User: The target is thioredoxin, a small redox protein. Which site does the binder cover?

Target sequence: MKIEILGSGCSKCKELEKRAKEAISRKGLKIDVEHIYDNDKIIERNVFVTPALSIDGKVVVSGRVPSVDELLLLIK

Starting 85-residue minibinder: SLNSLDAAVDTLREAAEAAETKRQVFAILRGLFETSKALVAAGPSGEVRRISQKIIRILESLRRRFPDEFIQDSIKIALTLAAKN

This is the structural model for those sequences.
Amino acid sequence: MKIEILGSGCSKCKELEKRAKEAISRKGLKIDVEHIYDNDKIIERNVFVTPALSIDGKVVVSGRVPSVDELLLLIK
Amino acid sequence: SLNSLDAAVDTLREAAEAAETKRQVFAILRGLFETSKALVAAGPSGEVRRISQKIIRILESLRRRFPDEFIQDSIKIALTLAAKN
């Protein structure tokens, strides 16, 4: 399982990364979270609304920072 | 066709002038982003560049009017794409 955070590294992008890592930890998973900052790479993934989170290349949330509880449900 | 893309940009410009909500702005940004992708696919030309400059002007106008961090970040991405032309 590969989790990616897409965004410029703004405060909301950092918060999303933090909450995703917490959700991973609560599930007892050992998954690295990659942060993609490069706008060209973000465009290649057909994303223009950030922050976004992808799971195995599929964007599951964009334009908001879900709670840890919601992330627990999204990360299976 | 390039004529259809130019007309779409003019429609999006009018919508941007009337925009008041984040939902409206994101809908406009989506349209501008998709049009920019179609312009890249059409290949380089003076007409593609002309239409892309219209998109850039719309994006800059929205950038000045909407300080919301999510909108600002999305505009930066759309500008990156439009500037490829």

Reply: The site centres on the target loop carrying Phe48, Val49 and Thr50. On one side lies a helix with Asn39, Asp40 and Ile43, and on the other are Cys10 and Lys12. The binder meets it with helices 2 and 4. All structures and outcomes here are computed predictions, not measurements.

User: With p.Leu29Tyr/p.Phe33Asn/p.Lys76Pro in the binder, would the complex be more or less stable?

Reply: On helix 2, Leu29 and Phe33 rest against target Phe48, with Phe33 also reaching Ile43. Lys76, on helix 4, grazes target Asn39. The complex is predicted to be much less stable. No reliable pose emerges, but lost hydrophobic cover and a proline within a helix are plausible causes.

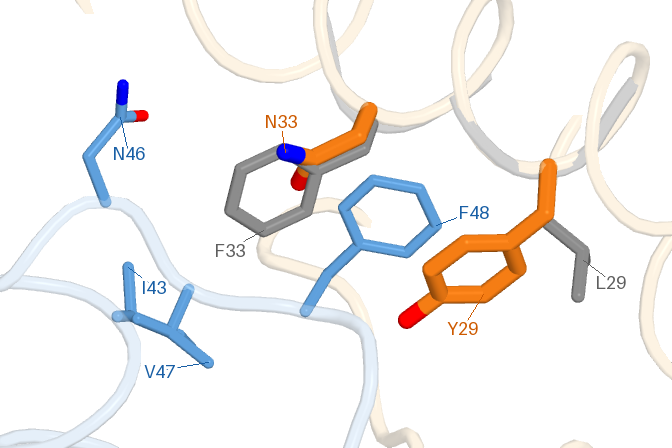
Substitutions p.Phe33Asn/p.Leu29Tyr are laid onto the earlier pose near target Ile43 and Phe48, with old side chains gray, new ones orange and target residues blue. Only one of the repeated predictions is pictured each time, with dashes for its possible hydrogen bonds; the text counts only contacts that most of the models share.

User: Would p.Phe70Gln/p.Lys84Arg strengthen the binder's grip?

Reply: Both sit on helix 4, where Phe70 contacts target Lys12, Thr50, Pro51, Gly63 and Arg64, and Lys84 forms a salt bridge with target Asp40. Yes, the predicted grip is much stronger, and this mutant becomes the working design. Gln70 lies against target Val49 and hydrogen bonds to the backbones of Thr50 and Gly63, while Arg84 keeps the bridge. Binder Asp73 gains a bond to target Ser8, though binder Lys22 now sits near the like-charged target Lys12. Satisfying backbone polar groups probably helps, but neither substitution is tested alone.

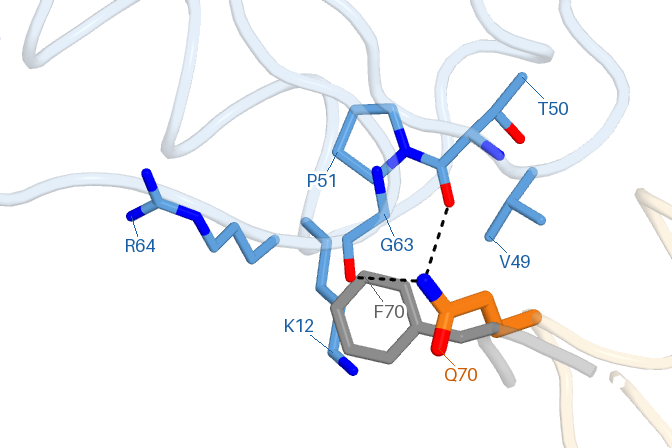
Substitution p.Phe70Gln is shown with target Val49, Thr50 and Gly63.

User: Is p.Phe26Val/p.Phe33Trp/p.Glu69Asp favourable or unfavourable for binding?

Reply: Phe26, on helix 2, touches target Val49, and Phe33 covers target Ile43 and Phe48. Glu69, on helix 4, meets target Cys10 and Ser11. The prediction is unfavourable. Trp33 and Asp69 add hydrogen bonds, but Val26 hardly reaches the target, and binder Leu29, Ser74 and Ile77 lose contacts with target Phe48, which may outweigh the gains.

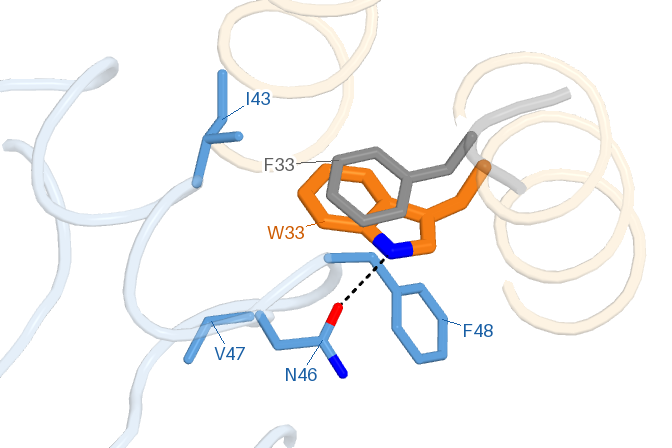
Substitution p.Phe33Trp is shown with target Ile43, Asn46, Val47 and Phe48.

User: Would p.Phe33Leu/p.Thr80Leu/p.Leu81Tyr make the complex more or less stable?

Reply: All three original residues touch target Ile43, and Thr80 also meets target Asn39. Modelled stability falls sharply. Without a trustworthy pose, crowding around Ile43 by two larger helix 4 side chains is only a guess.

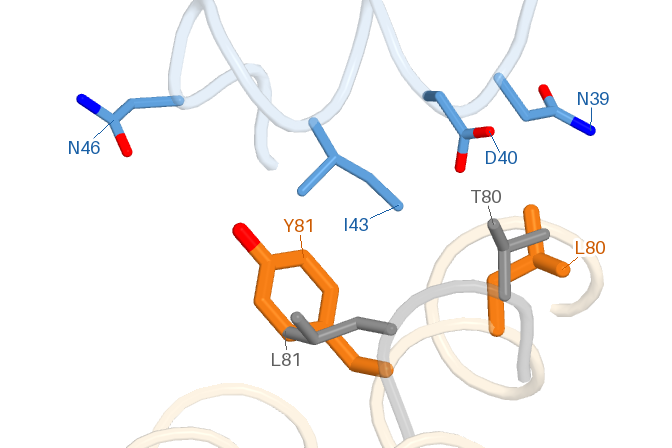
Substitutions p.Thr80Leu/p.Leu81Tyr appear beside target Asn39, Asp40 and Ile43.

User: Does p.Leu29Glu/p.Phe33Tyr tighten the grip?

Reply: Leu29 and Phe33 give target Phe48 nonpolar neighbours. No, the expected grip is far weaker. The binder's placement is uncertain, though a charged glutamate would probably be costly to bury against that ring.

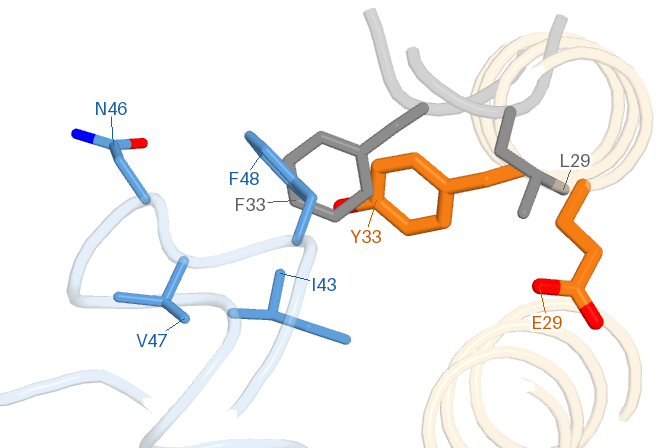
Substitutions p.Phe33Tyr/p.Leu29Glu appear beside target Ile43 and Phe48.

User: State whether p.Phe26Leu/p.Ser74Asn is favourable for binding.

Reply: Phe26 leans on target Val49, and Ser74, on helix 4, hydrogen bonds to the backbone of target Phe48. The pair is predicted to be strongly unfavourable. Asn74 bonds to target Thr50 instead, Leu26 only brushes Val49, and binder Leu29 and Ile77 come off Phe48. The new bonds seem a poor trade for that packing.

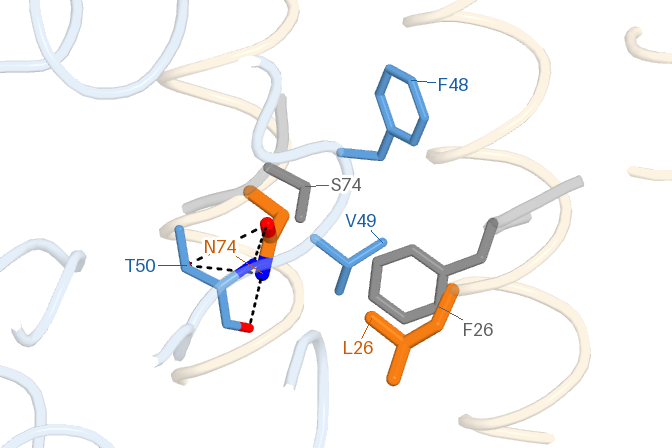
Substitutions p.Ser74Asn/p.Phe26Leu are drawn with target Phe48, Val49 and Thr50.

User: How stable would the complex be with p.Lys37Asn/p.Ile77Phe?

Reply: Lys37, on helix 2, hydrogen bonds to target Asn46, while Ile77, on helix 4, nestles among target Asn39, Ile42, Ile43 and Phe48. The computed complex is far less stable. There is no dependable pose, but phenylalanine may overfill that hollow, and asparagine may fall short of Asn46.

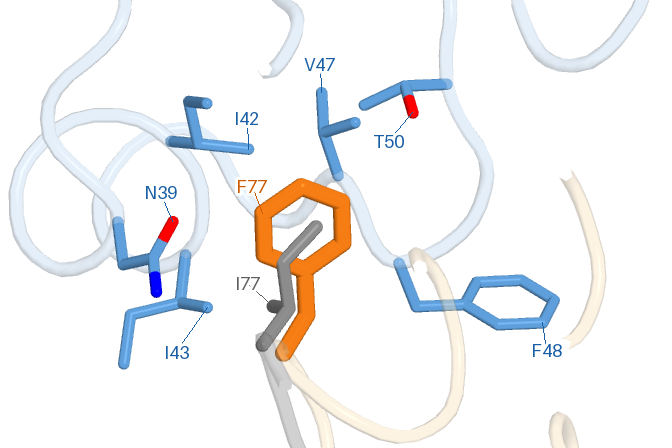
Substitution p.Ile77Phe is drawn with target Ile42, Ile43 and Phe48.

User: Would p.Lys22Met/p.Phe26Leu/p.Glu69Leu strengthen the hold?

Reply: Lys22, on helix 2, is close to target Lys12, Phe26 touches target Val49, and Glu69 meets target Cys10 and Ser11. No, the predicted hold weakens. Met22 removes the like-charge pairing and Leu26 keeps its contact, but Leu69 scarcely touches the target. Binder Gln70 also loses both backbone bonds, a likely cost.

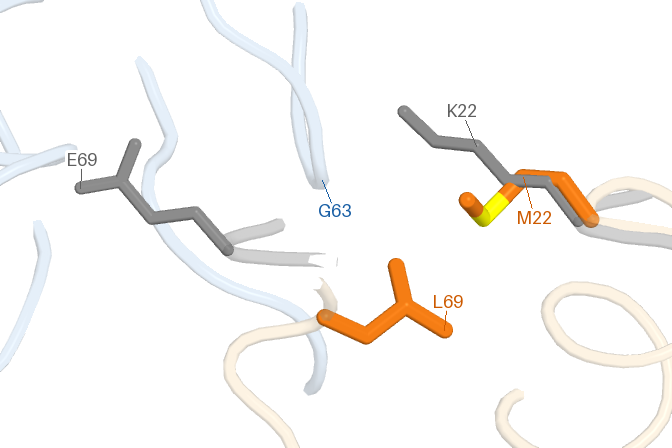
Substitutions p.Glu69Leu/p.Lys22Met are shown with target Gly63, the old binder laid onto the new pose.

User: Is p.Arg30Gly/p.Lys76Ser/p.Ala78Ile favourable or unfavourable?

Reply: Arg30, on helix 2, lies against target Phe48. On helix 4, Lys76 grazes target Asn39 and Ala78 has no steady partner. The prediction is favourable, and all three substitutions join the working design. Gly30 gives up most contact with Phe48, but Ile78 now presses against it. Ser76 hydrogen bonds to Asn39, as does binder Thr80. Together, the added packing and polar pairing probably outweigh the lost arginine contact.

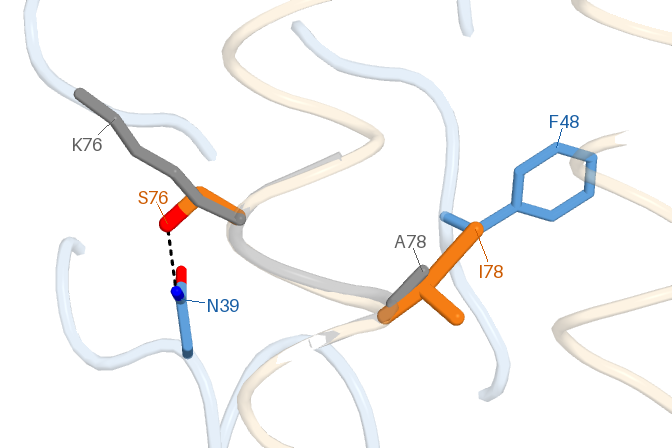
Substitutions p.Lys76Ser/p.Ala78Ile appear with target Asn39 and Phe48.

User: Would p.Phe33Trp/p.Glu69Leu/p.Ile77Thr leave the complex more or less stable?

Reply: Phe33 now spans target Ile43, Asn46, Val47 and Phe48, Glu69 touches target Cys10, and Ile77 contacts target Ile42, Ile43 and Phe48. Much less stable, by prediction. Trp33 keeps the same partners, Leu69 has no steady one, and Thr77 bonds to target Asn39 but leaves Ile42 and Phe48. A small polar residue probably underfills this hydrophobic spot.

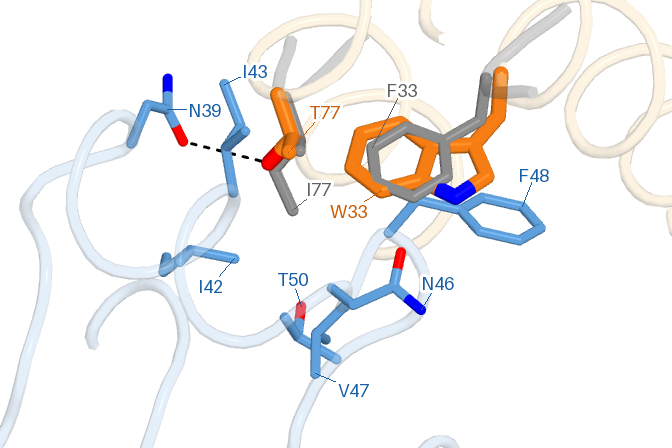
Substitutions p.Phe33Trp/p.Ile77Thr appear with target Asn39, Ile42, Ile43 and Phe48.

User: Does p.Leu29Tyr/p.Gly30Ile/p.Ser74Trp strengthen the grip?

Reply: All three face target Phe48: Leu29 rests on it, Gly30 skims it and Ser74 bonds to its backbone. No, the modelled grip weakens greatly. Tyr29 and Trp74 bond to the target backbone and Ile30 brushes target Val49, but binder Phe33 loses target Ile43, Asn46 and Val47. The added bulk may push it out of place.

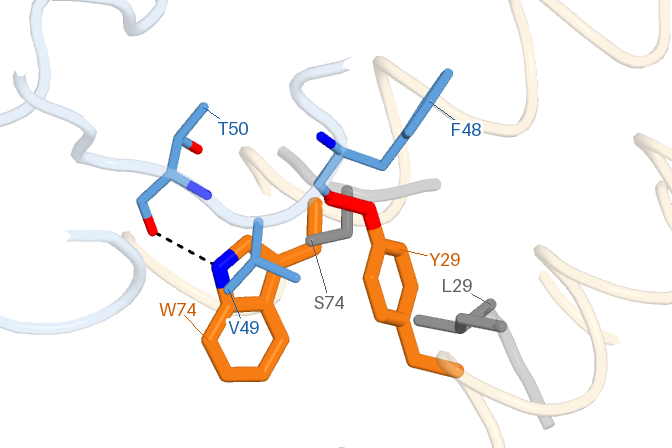
Substitutions p.Ser74Trp/p.Leu29Tyr are shown with target Phe48, Val49 and Thr50.

User: State whether p.Leu29Gln/p.Phe33Val/p.Ile77Leu favours binding.

Reply: The original residues surround target Phe48, with Phe33 and Ile77 also reaching Ile43. The mutant is predicted to be unfavourable. Leu77 keeps isoleucine's partners, but Gln29 loses steady contact, Val33 retains only Phe48, and binder Ile78 leaves that ring. Thinner hydrophobic cover is the likely reason.

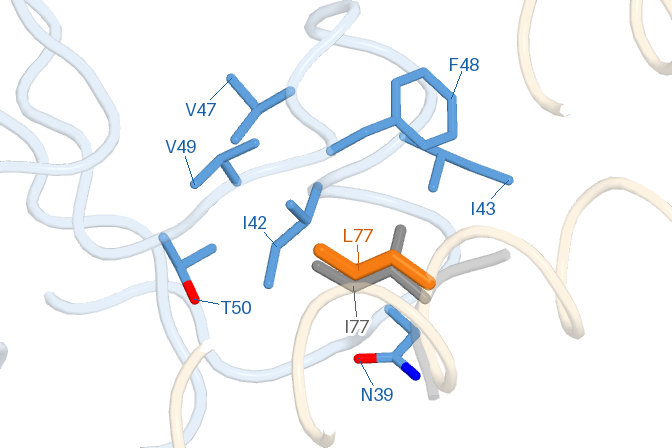
Substitution p.Ile77Leu is shown with target Asn39, Ile42, Ile43 and Phe48.

User: Would stability rise or fall with p.Gln70Phe/p.Ser74Ala?

Reply: Both hydrogen bond to the target backbone, Gln70 at Thr50 and Gly63, and Ser74 at Phe48. Predicted stability falls. Phe70 lies against target Lys12, Thr50 and Pro51, Ala74 touches Phe48, and binder Asp73 loses target Ser8. Nonpolar contact apparently cannot repay all the missing bonds.

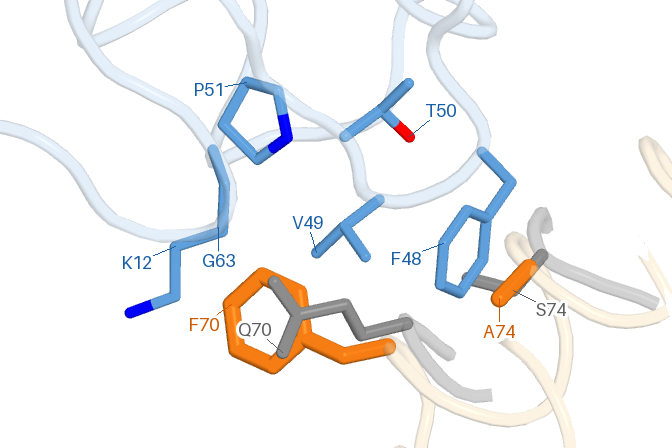
Substitutions p.Gln70Phe/p.Ser74Ala are drawn with target Lys12, Phe48, Thr50 and Gly63.

User: Would p.Phe26Tyr/p.Phe33Met/p.Gln70Leu give a firmer hold?

Reply: Phe26 touches target Val49, Phe33 covers the target patch around Ile43 and Phe48, and Gln70 makes its backbone bonds. No, the expected hold is far weaker. Tyr26 keeps Val49, but Met33 reaches only Phe48, and Leu70 meets target Lys12 and Pro51 without hydrogen bonding. Both losses plausibly contribute.

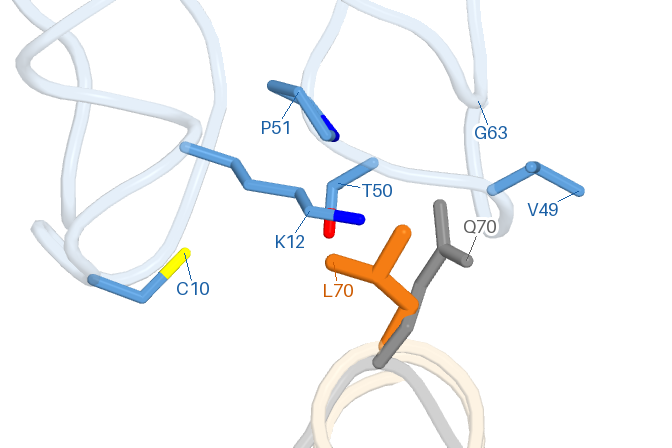
Substitution p.Gln70Leu is drawn with target Lys12, Thr50, Pro51 and Gly63.

User: Is p.Phe33Gln/p.Arg84His favourable or unfavourable?

Reply: Phe33 covers that same patch, and Arg84 pairs with target Asp40. The prediction is strongly unfavourable. Gln33 touches only target Phe48, which binder Leu29 and Ile78 leave, and His84 makes a hydrogen bond in place of the salt bridge. Packing and charge attraction probably both suffer.

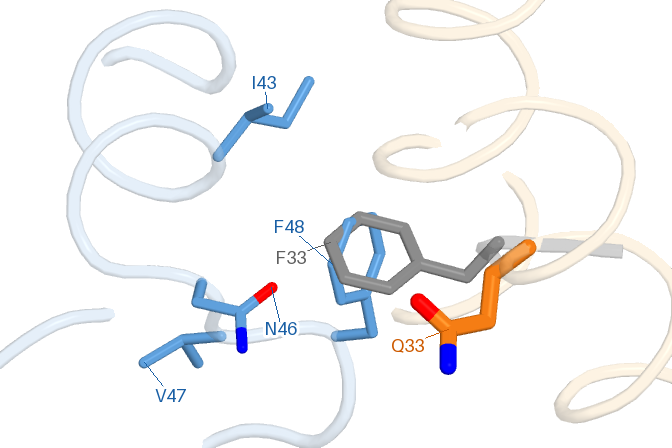
Substitution p.Phe33Gln appears beside target Ile43, Asn46, Val47 and Phe48.

User: With p.Asp73Asn/p.Ser74Ala, is the complex more or less stable?

Reply: Asp73, on helix 4, bonds to target Ser8, and Ser74 to the backbone of target Phe48. It is predicted to be about equally stable, so the working design stays. Asn73 keeps its bond and Ala74 rests on Phe48, though binder Phe33 loses target Ile43. Alanine seems tolerable here, which points to position 70 as the likelier cause of the loss with p.Gln70Phe/p.Ser74Ala.

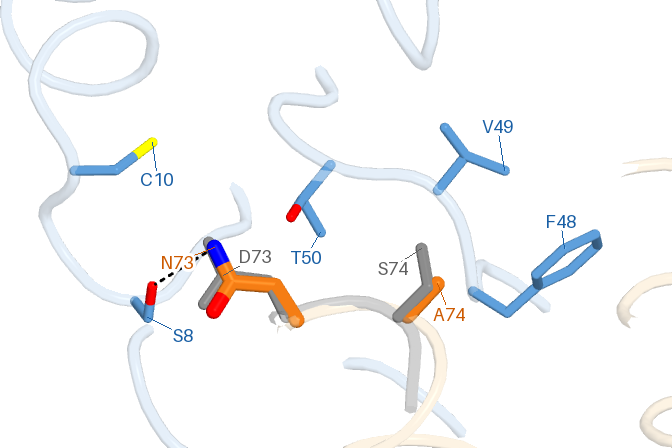
Substitutions p.Asp73Asn/p.Ser74Ala appear beside target Ser8 and Phe48.

User: Does p.Ser74Glu/p.Ile77Val/p.Ile78Ala improve the grip?

Reply: All three contact target Phe48, and Ile77 also reaches Ile42 and Ile43. No, the computed grip is much weaker. Glu74 lies on target Phe48 and Val49 without the backbone bond, Val77 loses Ile42, and Ala78 hardly reaches Phe48. A charge against nonpolar groups and looser packing are likely penalties.

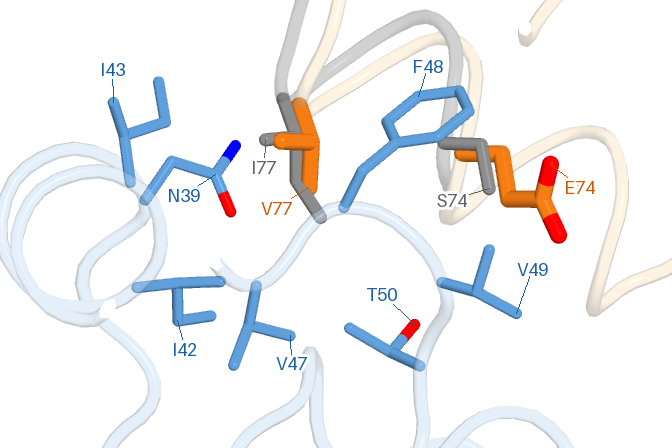
Substitutions p.Ile77Val/p.Ser74Glu are shown with target Ile42, Ile43, Phe48 and Val49.

User: State whether p.Glu69Ser/p.Leu81Phe is favourable.

Reply: Glu69 touches target Cys10, and Leu81 touches target Ile43. It is predicted to be strongly unfavourable. Ser69 has no steady partner, while Phe81 still meets Ile43. These modest changes do not explain so large a drop.

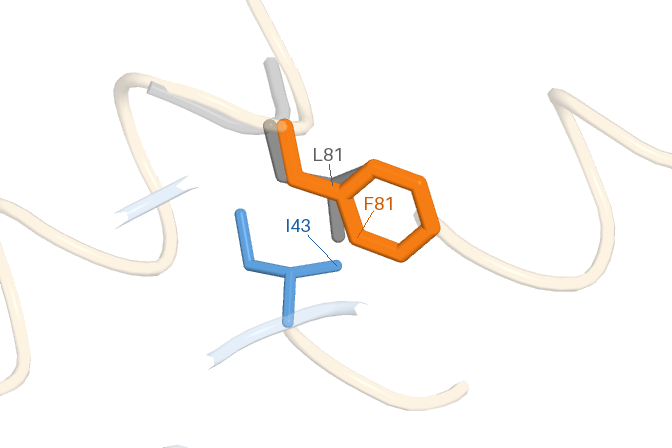
Substitution p.Leu81Phe is shown with target Ile43.

User: Would p.Leu29Trp/p.Thr80Tyr make the complex more or less stable?

Reply: Leu29 rests on target Phe48, while Thr80 bonds to target Asn39 and touches Ile43. The modelled complex is far less stable. Trp29 bonds to the Phe48 backbone as binder Ser74 lets go of it, and Tyr80 bonds to target Asp40 instead of Asn39. The larger rings may disturb the surrounding fit despite their new contacts.

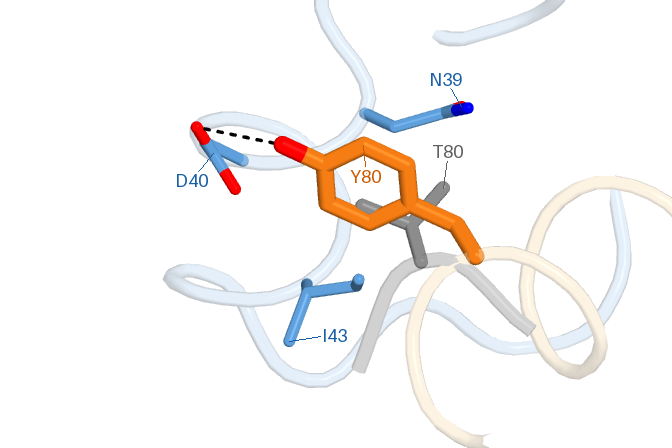
Substitution p.Thr80Tyr is drawn with target Asn39, Asp40 and Ile43.

User: Which design comes out best overall?

Reply: The working design carrying p.Arg30Gly/p.Phe70Gln/p.Lys76Ser/p.Ala78Ile/p.Lys84Arg has a confidently modelled interface and is predicted to bind far better than the start.

Its sequence: SLNSLDAAVDTLREAAEAAETKRQVFAILGGLFETSKALVAAGPSGEVRRISQKIIRILESLRRRFPDEQIQDSISIILTLAARN

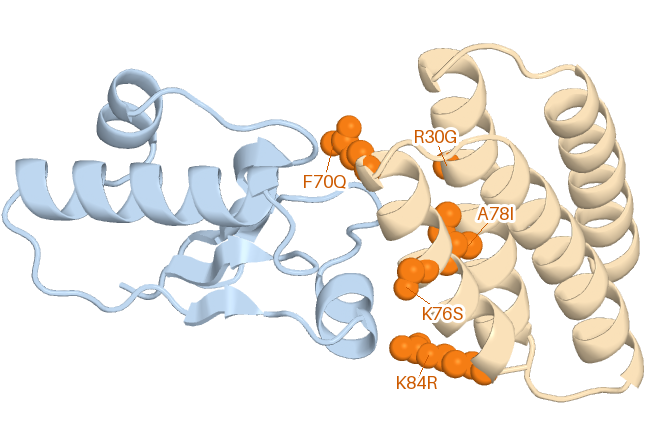
The whole final complex shows the target in pale blue and the binder in pale orange, with side chains that differ from the start as orange spheres.

User: What does this target want from a binder?

Reply: The predictions favour closely fitted hydrophobic side chains around target Phe48, Ile43 and Val49, supplied by binder Phe26, Leu29, Phe33, Ile77, Ile78 and Leu81. Around that core they favour polar partners: glutamine at 70 for the backbone of target Thr50 and Gly63, small hydroxyl residues at 76 and 80 for target Asn39, and a positive charge at 84 for target Asp40. Binder position 74 seems to need a small residue, while 73 accepts aspartate or asparagine.

They disfavour large rings at binder positions 29, 74, 77, 80 and 81, charges beside target Phe48, smaller residues at 77, and replacing Phe33. Since every mutant combines substitutions, these preferences are inferences, but extra hydrogen bonds repeatedly fail to rescue predicted binding when the core packing loosens.